The site on this RelE/StbE-family addiction module toxin from the Patescibacteria group posed a problem of mixed chemistry. Its strands displayed aromatic and aliphatic side chains among acidic and basic ones, so a binder had to cover a greasy patch while accommodating charges of both signs.

Target sequence: MQNKYFVYIPKKPRKSVIKIPQPWQKRILDVLTALETNPFLGEKMHADMADRRKIVIWPYRIIYRIKEKEGIIEVLEIDHRQNMPYK

Starting nanobody (VHH): QVQLQESGGGLVQAGGSLRLSCAASGISLSNNVLAWYRQTPGKQRERIAIIDSQGMTKYVDSVKGRFTISRDDAKNTMYLQMNSLIPEDTAVYYCNLIRLEGGDSDDFWGRGTQVTVSS

Here is the predicted structure of the unmutated complex.
Amino acid sequence: MQNKYFVYIPKKPRKSVIKIPQPWQKRILDVLTALETNPFLGEKMHADMADRRKIVIWPYRIIYRIKEKEGIIEVLEIDHRQNMPYK
Amino acid sequence: QVQLQESGGGLVQAGGSLRLSCAASGISLSNNVLAWYRQTPGKQRERIAIIDSQGMTKYVDSVKGRFTISRDDAKNTMYLQMNSLIPEDTAVYYCNLIRLEGGDSDDFWGRGTQVTVSS
């Protein structure tokens, strides 16, 4: 039985995380690794983003989506909180 | 019509190697996530290897170091190179294509190919 999710980091969020300075980059990567076995770690988002979850590693935020049937976590965004379209 | 067709299975002695192929028609492999599963009678299918559109791979511990998943998007074919085979690798092997679109996703499966490893 597969008991790990595959964390898929598309090109855009992957480029974002590479530019993030230490120690936040390592903290973000550690959290992404933790999602492999703890996919529901992030907080459910609301309204038109209810299919997504967020994790805050201040001053950064990770937004992701769980594809439970496929066993995949799709990382949608990794960005500085002040650059987000909503606060 | 989307079809995935496995080939390359068969009987092999322990310690031997096989290369499985999965050819797709009716859908492009490009930009999609691909996986190999295997199943023994009476057990659930197990995902043993996965590769994303950027070439990032993951394996279950029981095959790590022995099996290699790869993709050739130009040939619309993915592969599983299986080395150092042991009798416990005996199973039906399935290829799987996962299409991720916005909030929804589709997955597609091949018919499976039997691999039998004799001691």

All structures and binding effects described here were computed, not measured. Numbering ran sequentially along each chain, without an antibody scheme.

Initially, binder Ile50, Asp52 and Lys58 lay against target Phe6, binder Asp52, Ser53 and Leu100 met target Tyr8, and binder Val33 and Ile98 covered target Ile72. Framework Arg47 hydrogen-bonded to the target backbone. Each variant was made by editing the best binder so far, called the parent sequence.

## Variant 1

Leu100Arg + Ser105Glu was worth a look, because it greatly impaired predicted binding. In the parent's CDR3, Leu100 rested on target Tyr8 and Lys67, and Ser105 hydrogen-bonded to target Glu70. The variant had no reliable pose, but each edit may have brought like charges together: arginine near Lys67, glutamate near Glu70.

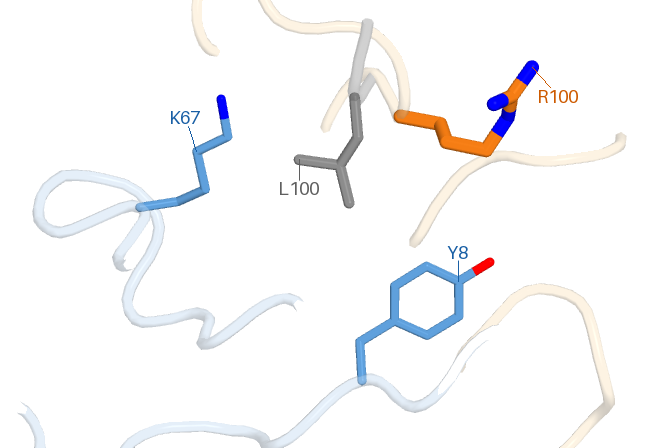
Leu100Arg laid onto the parent's pose, with the old side chain gray, the new one orange, and target Tyr8 and Lys67 blue. Only one of the repeated predictions is pictured each time, with dashes for its possible hydrogen bonds; a bond that most other predictions lack is treated as absent in the text.

## Variant 2

Introducing Gly102Leu + Ser105Asn gave a steep decline in predicted binding. Binder Gly102 had made no steady contact, while Ser105 had bonded to target Glu70. The new contacts were uncertain. Leucine might have restricted the CDR3 backbone, though its effect could not be separated from asparagine's.

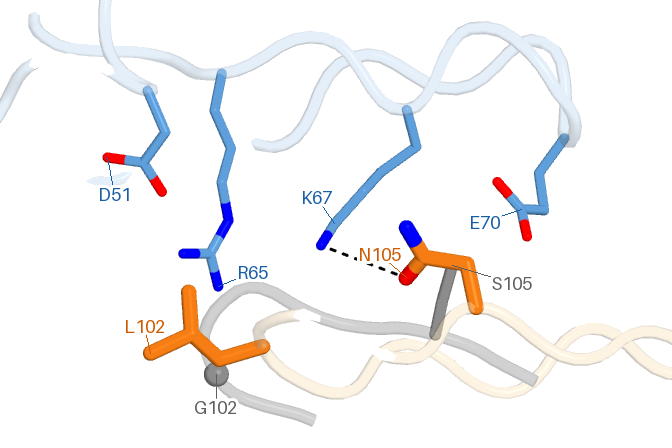
Ser105Asn and Gly102Leu with target Asp51, Arg65, Lys67 and Glu70.

## Variant 3

The binder bearing Val33Phe + Asp52Gly was predicted to fall far short of the parent sequence. CDR1 Val33 had touched target Ile72, and CDR2 Asp52 had lain against target Phe6 and Tyr8. No dependable pose emerged. Phenylalanine may have crowded the patch, while glycine left no side chain to cover the rings.

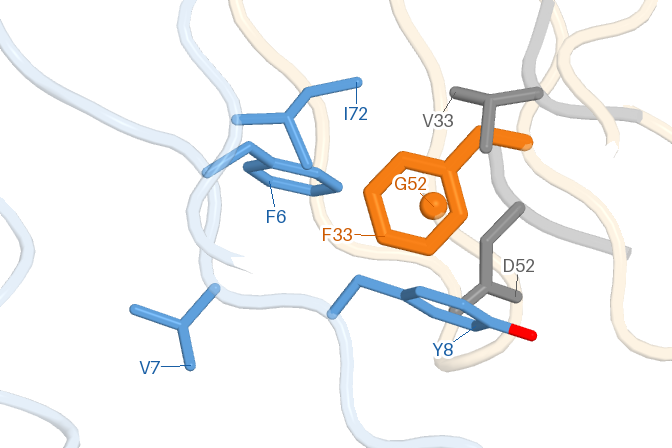
Val33Phe and Asp52Gly with target Phe6, Val7, Tyr8 and Ile72.

## Variant 4

Ile50Met + Gln54Leu merited attention for sharply weakening modelled binding. In CDR2, Ile50 had covered target Phe6, and Gln54 had hydrogen-bonded to target Arg14 and the Ile9 backbone. The variant could not be placed confidently. A leucine side chain cannot make those bonds, and flexible methionine may have fitted the ring less well.

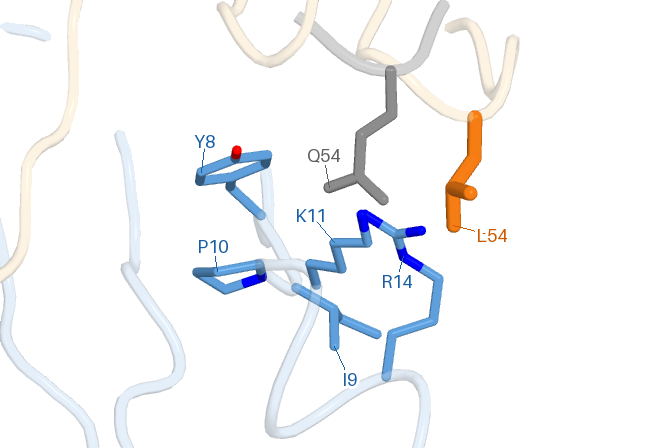
Gln54Leu with target Tyr8, Ile9, Pro10, Lys11 and Arg14.

## Variant 5

With Val33Gln + Asp104Leu came a large drop in predicted binding. Binder Val33 had sat on target Ile72, whereas Asp104 in CDR3 had only grazed target Lys67. With no trustworthy pose, a polar amide beside Ile72 and the loss of a negative charge near Lys67 both remained possible causes.

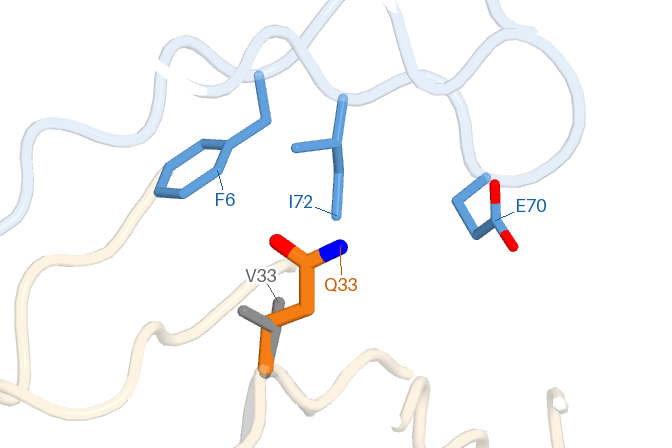
Val33Gln laid onto the parent's pose, with target Phe6, Glu70 and Ile72.

## Variant 6

The binder carrying Val33Asn + Leu100Val underperformed the parent sequence by a wide computed margin. The original side chains had covered target Ile72, Tyr8 and Lys67, and their replacements could not be located reliably. Making one polar and shortening the other plausibly eroded the hydrophobic contact.

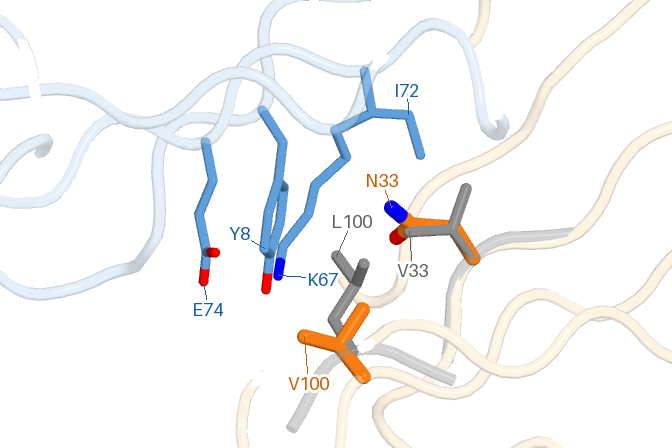
Leu100Val and Val33Asn laid onto the parent's pose, with target Tyr8, Lys67, Ile72 and Glu74.

## Variant 7

Asp52Ser + Asp104Ser was of interest because it severely impaired predicted binding. Binder Asp52 had contacted target Phe6 and Tyr8, and Asp104 had brushed target Lys67. Both edits removed negative charge and some bulk, but without a settled pose the contacts could not explain so large a loss.

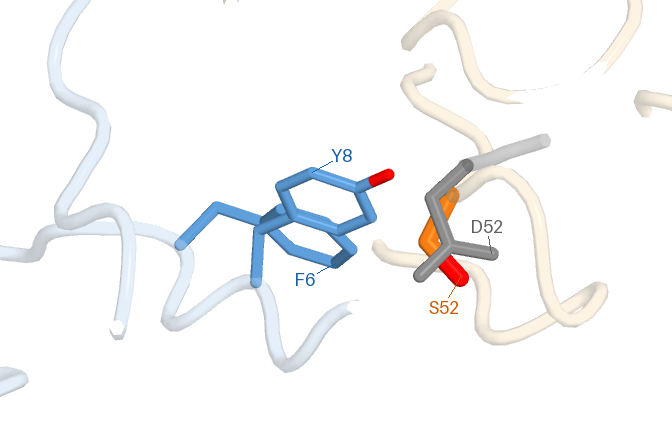
Asp52Ser with target Phe6 and Tyr8.

## Variant 8

Introducing Ser53Phe produced a large decline in modelled binding. The CDR2 serine had hydrogen-bonded to target Tyr8. Phenylalanine offered no hydrogen-bonding group and was perhaps too bulky, although no firm pose was available to confirm this. The starting design remained the parent sequence.

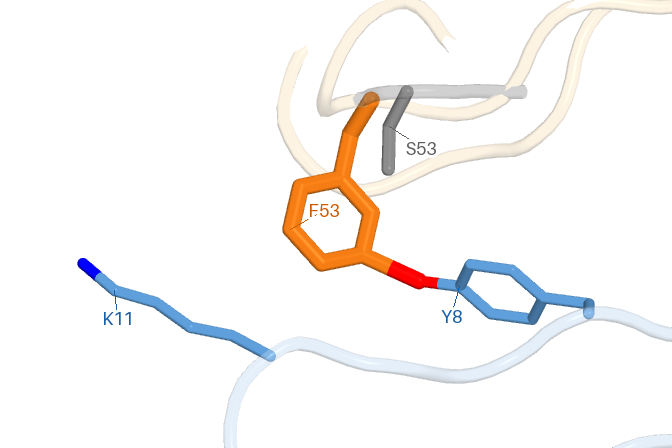
Ser53Phe with target Tyr8 and Lys11.

## Variant 9

The binder bearing Ser53Asp + Asp104Glu far outperformed the parent sequence in the predictions and replaced it. Binder Asp53 kept the hydrogen bond to target Tyr8 and also pressed against that residue, while Glu104 still only skimmed target Lys67. A carboxylate is a good acceptor for a tyrosine hydroxyl, which suggested an explanation, but neither edit was tested alone.

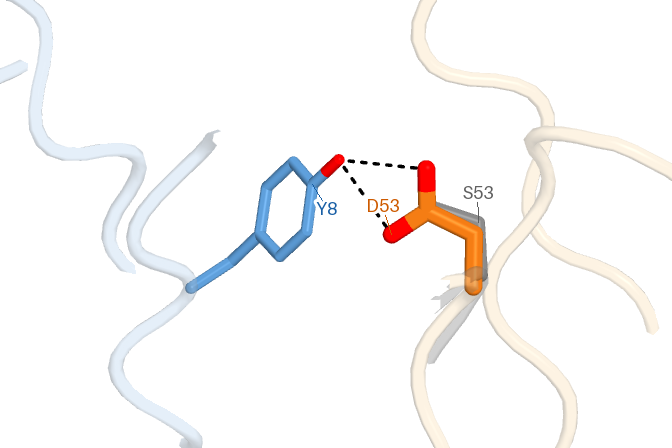
Ser53Asp with target Tyr8.

## Variant 10

Ile98Phe + Gly102Asn deserved a look, as it greatly weakened predicted binding. In CDR3, Phe98 met target Glu70 and Ile72 as isoleucine had, and Asn102 lost glycine's faint touch on target Lys67. Binder Gln54 also lost its bond to the target Ile9 backbone, suggesting that the added bulk had shifted the binder.

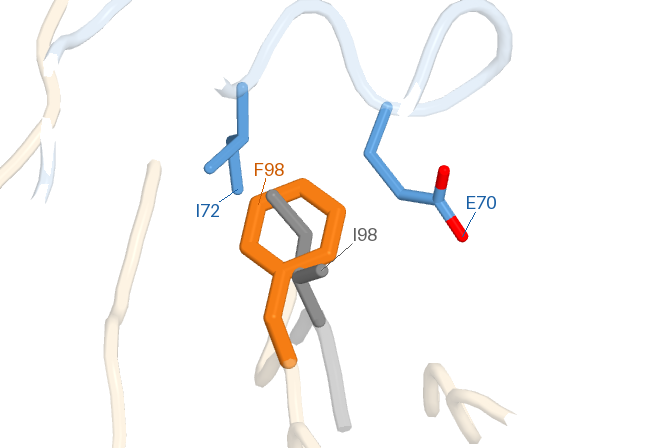
Ile98Phe with target Glu70 and Ile72.

## Variant 11

Introducing Leu100Asn brought a decline in computed binding. Leucine had lain against target Tyr8, Lys67 and Ile72. Asparagine stayed on Tyr8 and hydrogen-bonded to Lys67, but no longer reached Ile72. The new bond apparently did not repay the lost nonpolar contact.

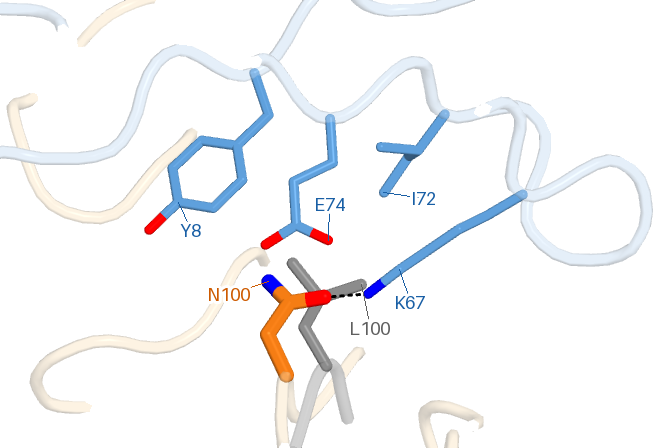
Leu100Asn with target Tyr8, Lys67, Ile72 and Glu74.

## Variant 12

The binder with Lys58Gln was predicted to outperform the parent sequence, and the edit was kept. This CDR2 position gave up a salt bridge to target Glu36 but stayed on Phe6, adding contact with target Lys4 and a hydrogen bond to the Tyr5 backbone. That bond may have been worth more than an ion pair competing with water.

Elsewhere, binder Ile50 reached target Ile72 and binder Met56 left Phe6. Like charges also drew close: binder Lys64 to target Lys4, and binder Asp107 to target Glu70.

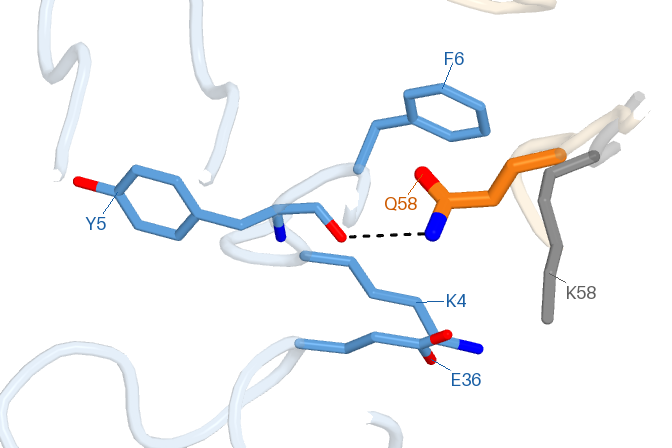
Lys58Gln with target Lys4, Tyr5, Phe6 and Glu36.

## Variant 13

Met56Tyr + Ser105Gly was worth noting, because it left predicted binding about the same. In CDR2, methionine had scarcely reached target Phe6, whereas tyrosine leaned on target Arg14 and hydrogen-bonded to it. Binder Gly105 gave up the bond to target Glu70. Binder Val33 also moved its packing from target Tyr8 to Ile72, and binder Gln54 from target Arg14 to Lys11. Gains and losses may have cancelled, and neither edit was kept.

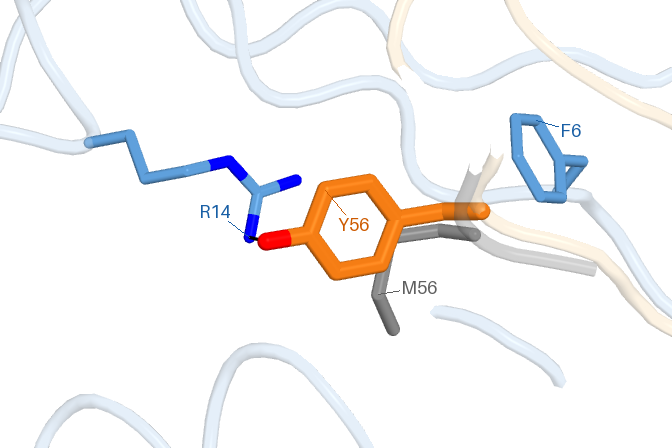
Met56Tyr with target Phe6 and Arg14.

## Variant 14

Introducing Asp52Ser + Gln54Val lowered modelled binding. Binder Ser52 still touched target Phe6 and Tyr8. Binder Val54 lay against target Lys11 and Arg14 but lacked glutamine's hydrogen bond to the arginine. Binder Arg47 and Gln58 also lost their hold on target Lys4, so weaker polar anchoring was a plausible cause.

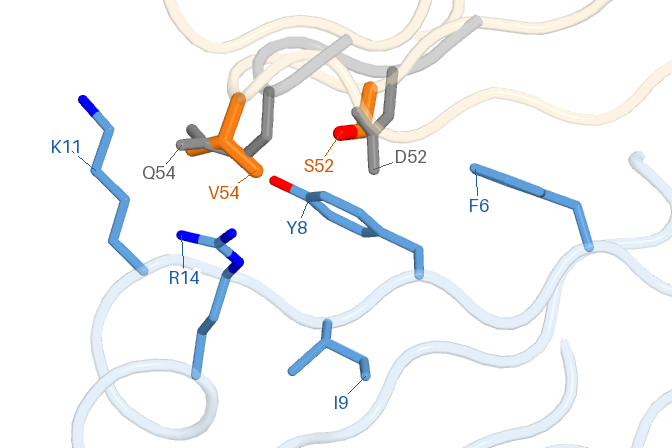
Asp52Ser and Gln54Val with target Phe6, Tyr8, Ile9, Lys11 and Arg14.

## Variant 15

The binder bearing Glu104Ser + Asp107Asn surpassed the parent sequence in predicted binding and took its place. In CDR3, Ser104 turned a glancing contact with target Lys67 into a hydrogen bond from its own backbone. Binder Asn107 replaced a carboxylate near target Glu70 with an amide that bonded to it. Relief of repulsion probably helped, though either edit could have contributed.

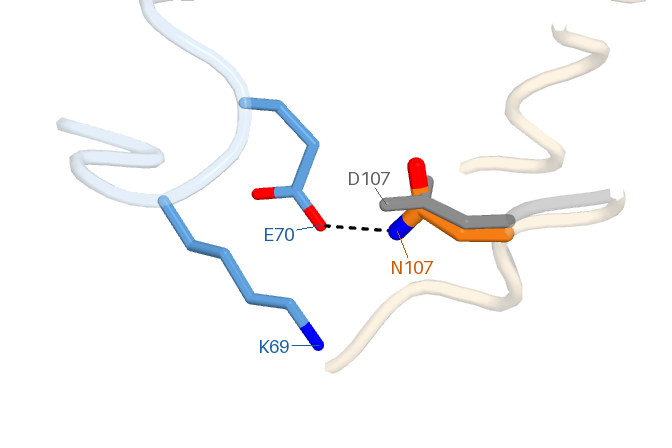
Asp107Asn with target Lys69 and Glu70.

## Variant 16

Val33Ile + Gly103Lys merited a look, because it improved computed binding, and both edits were carried forward. Binder Ile33 kept valine's contact with target Tyr8 and, being a carbon larger, also reached Ile72. Binder Gly103 had only brushed target Arg65 and Lys67, whereas Lys103 rested on target Asp51 and bonded to Lys67 through its backbone. Fuller packing and a positive charge beside an acidic loop may both have helped.

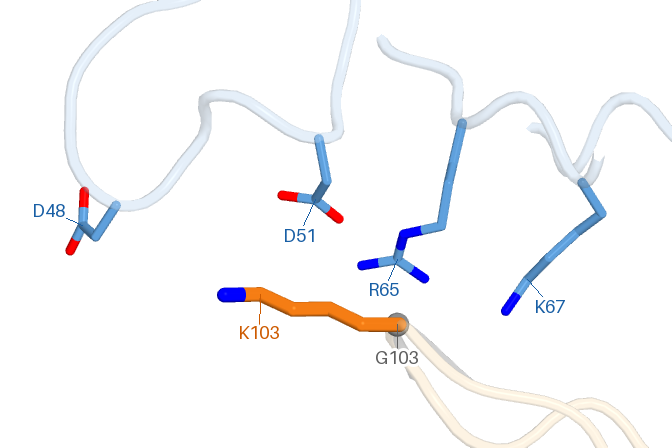
Gly103Lys with target Asp48, Asp51, Arg65 and Lys67.

## Variant 17

Introducing Asp52Phe + Asn107Ser led to a steep fall in predicted binding. Binder Asp52 had fitted against target Phe6 and Tyr8, and Asn107 had touched and hydrogen-bonded to target Glu70. No credible pose remained. Another ring may have been too large for the space, and serine too short to reach Glu70.

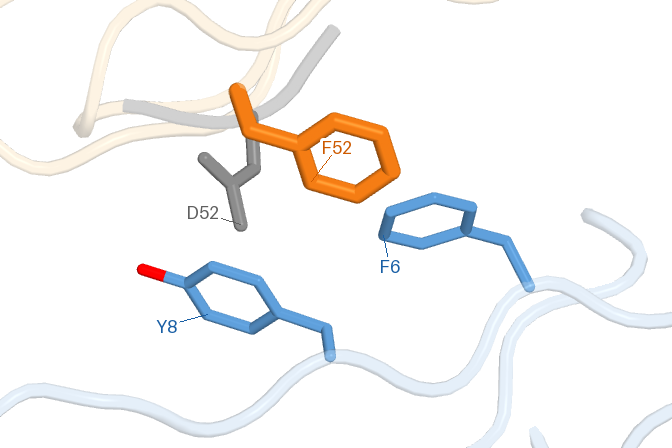
Asp52Phe with target Phe6 and Tyr8.

## Variant 18

The binder carrying Ser104Gln + Ser105Thr performed much like the parent sequence in the predictions and was not adopted. Binder Gln104 preserved the backbone bond to target Lys67, which apparently did not require serine. Binder Thr105 switched its hydrogen bond from target Glu70 to Lys67 while resting against Glu70, which binder Ile98 no longer touched. The exchange seemed roughly even.

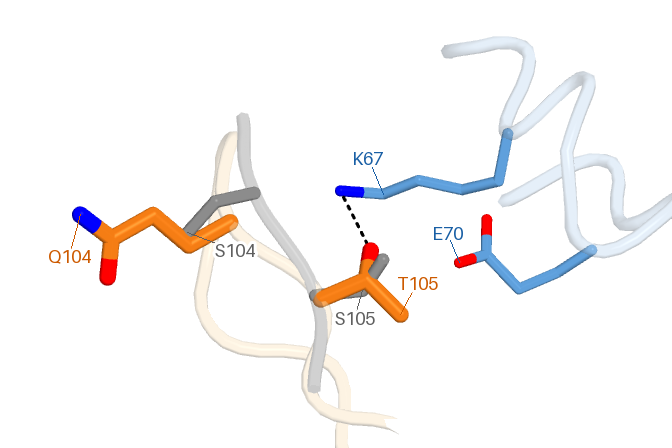
Ser105Thr and Ser104Gln with target Lys67 and Glu70.

## What the predictions favored

The best design was variant 16, predicted to bind far better than the start. It carried Val33Ile + Ser53Asp + Lys58Gln + Gly103Lys + Asp104Ser + Asp107Asn, and its interface was modelled with confidence.

Final sequence: QVQLQESGGGLVQAGGSLRLSCAASGISLSNNILAWYRQTPGKQRERIAIIDDQGMTQYVDSVKGRFTISRDDAKNTMYLQMNSLIPEDTAVYYCNLIRLEGKSSDNFWGRGTQVTVSS

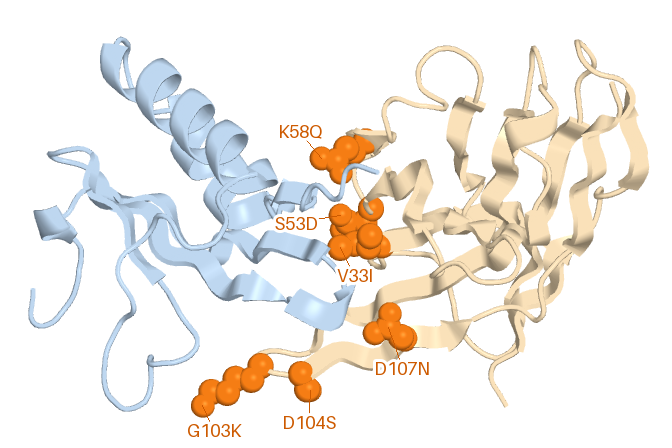
The final complex, with the target pale blue, the binder pale orange, and side chains that differ from the start as orange spheres.

The predictions favored covering target Phe6, Tyr8 and Ile72 with medium-sized aliphatic side chains: isoleucine at binder positions 33, 50 and 98, and leucine at 100. Beside the rings they favored compact aspartates at 52 and 53, the latter hydrogen-bonding to Tyr8.

Around this patch they favored hydrogen bonds, often involving backbone. Binder Arg47, Gln54 and Gln58 held the target's main chain, with Gln54 also engaging target Arg14, while the binder backbone at 102 to 104 bonded to target Lys67. A neutral amide at binder position 107 appeared to suit target Glu70, and lysine at 103 to suit target Asp51. Binder positions 56, 104 and 105 tolerated some variation.

The changes to avoid, by these predictions, were phenylalanine at binder positions 33, 52, 53 or 98, polar residues at 33 or 100, aliphatic ones at 54, and acids facing target Glu70. Of these, only Ser53Phe and Leu100Asn were tested alone, so the other cautions were inferred from paired edits.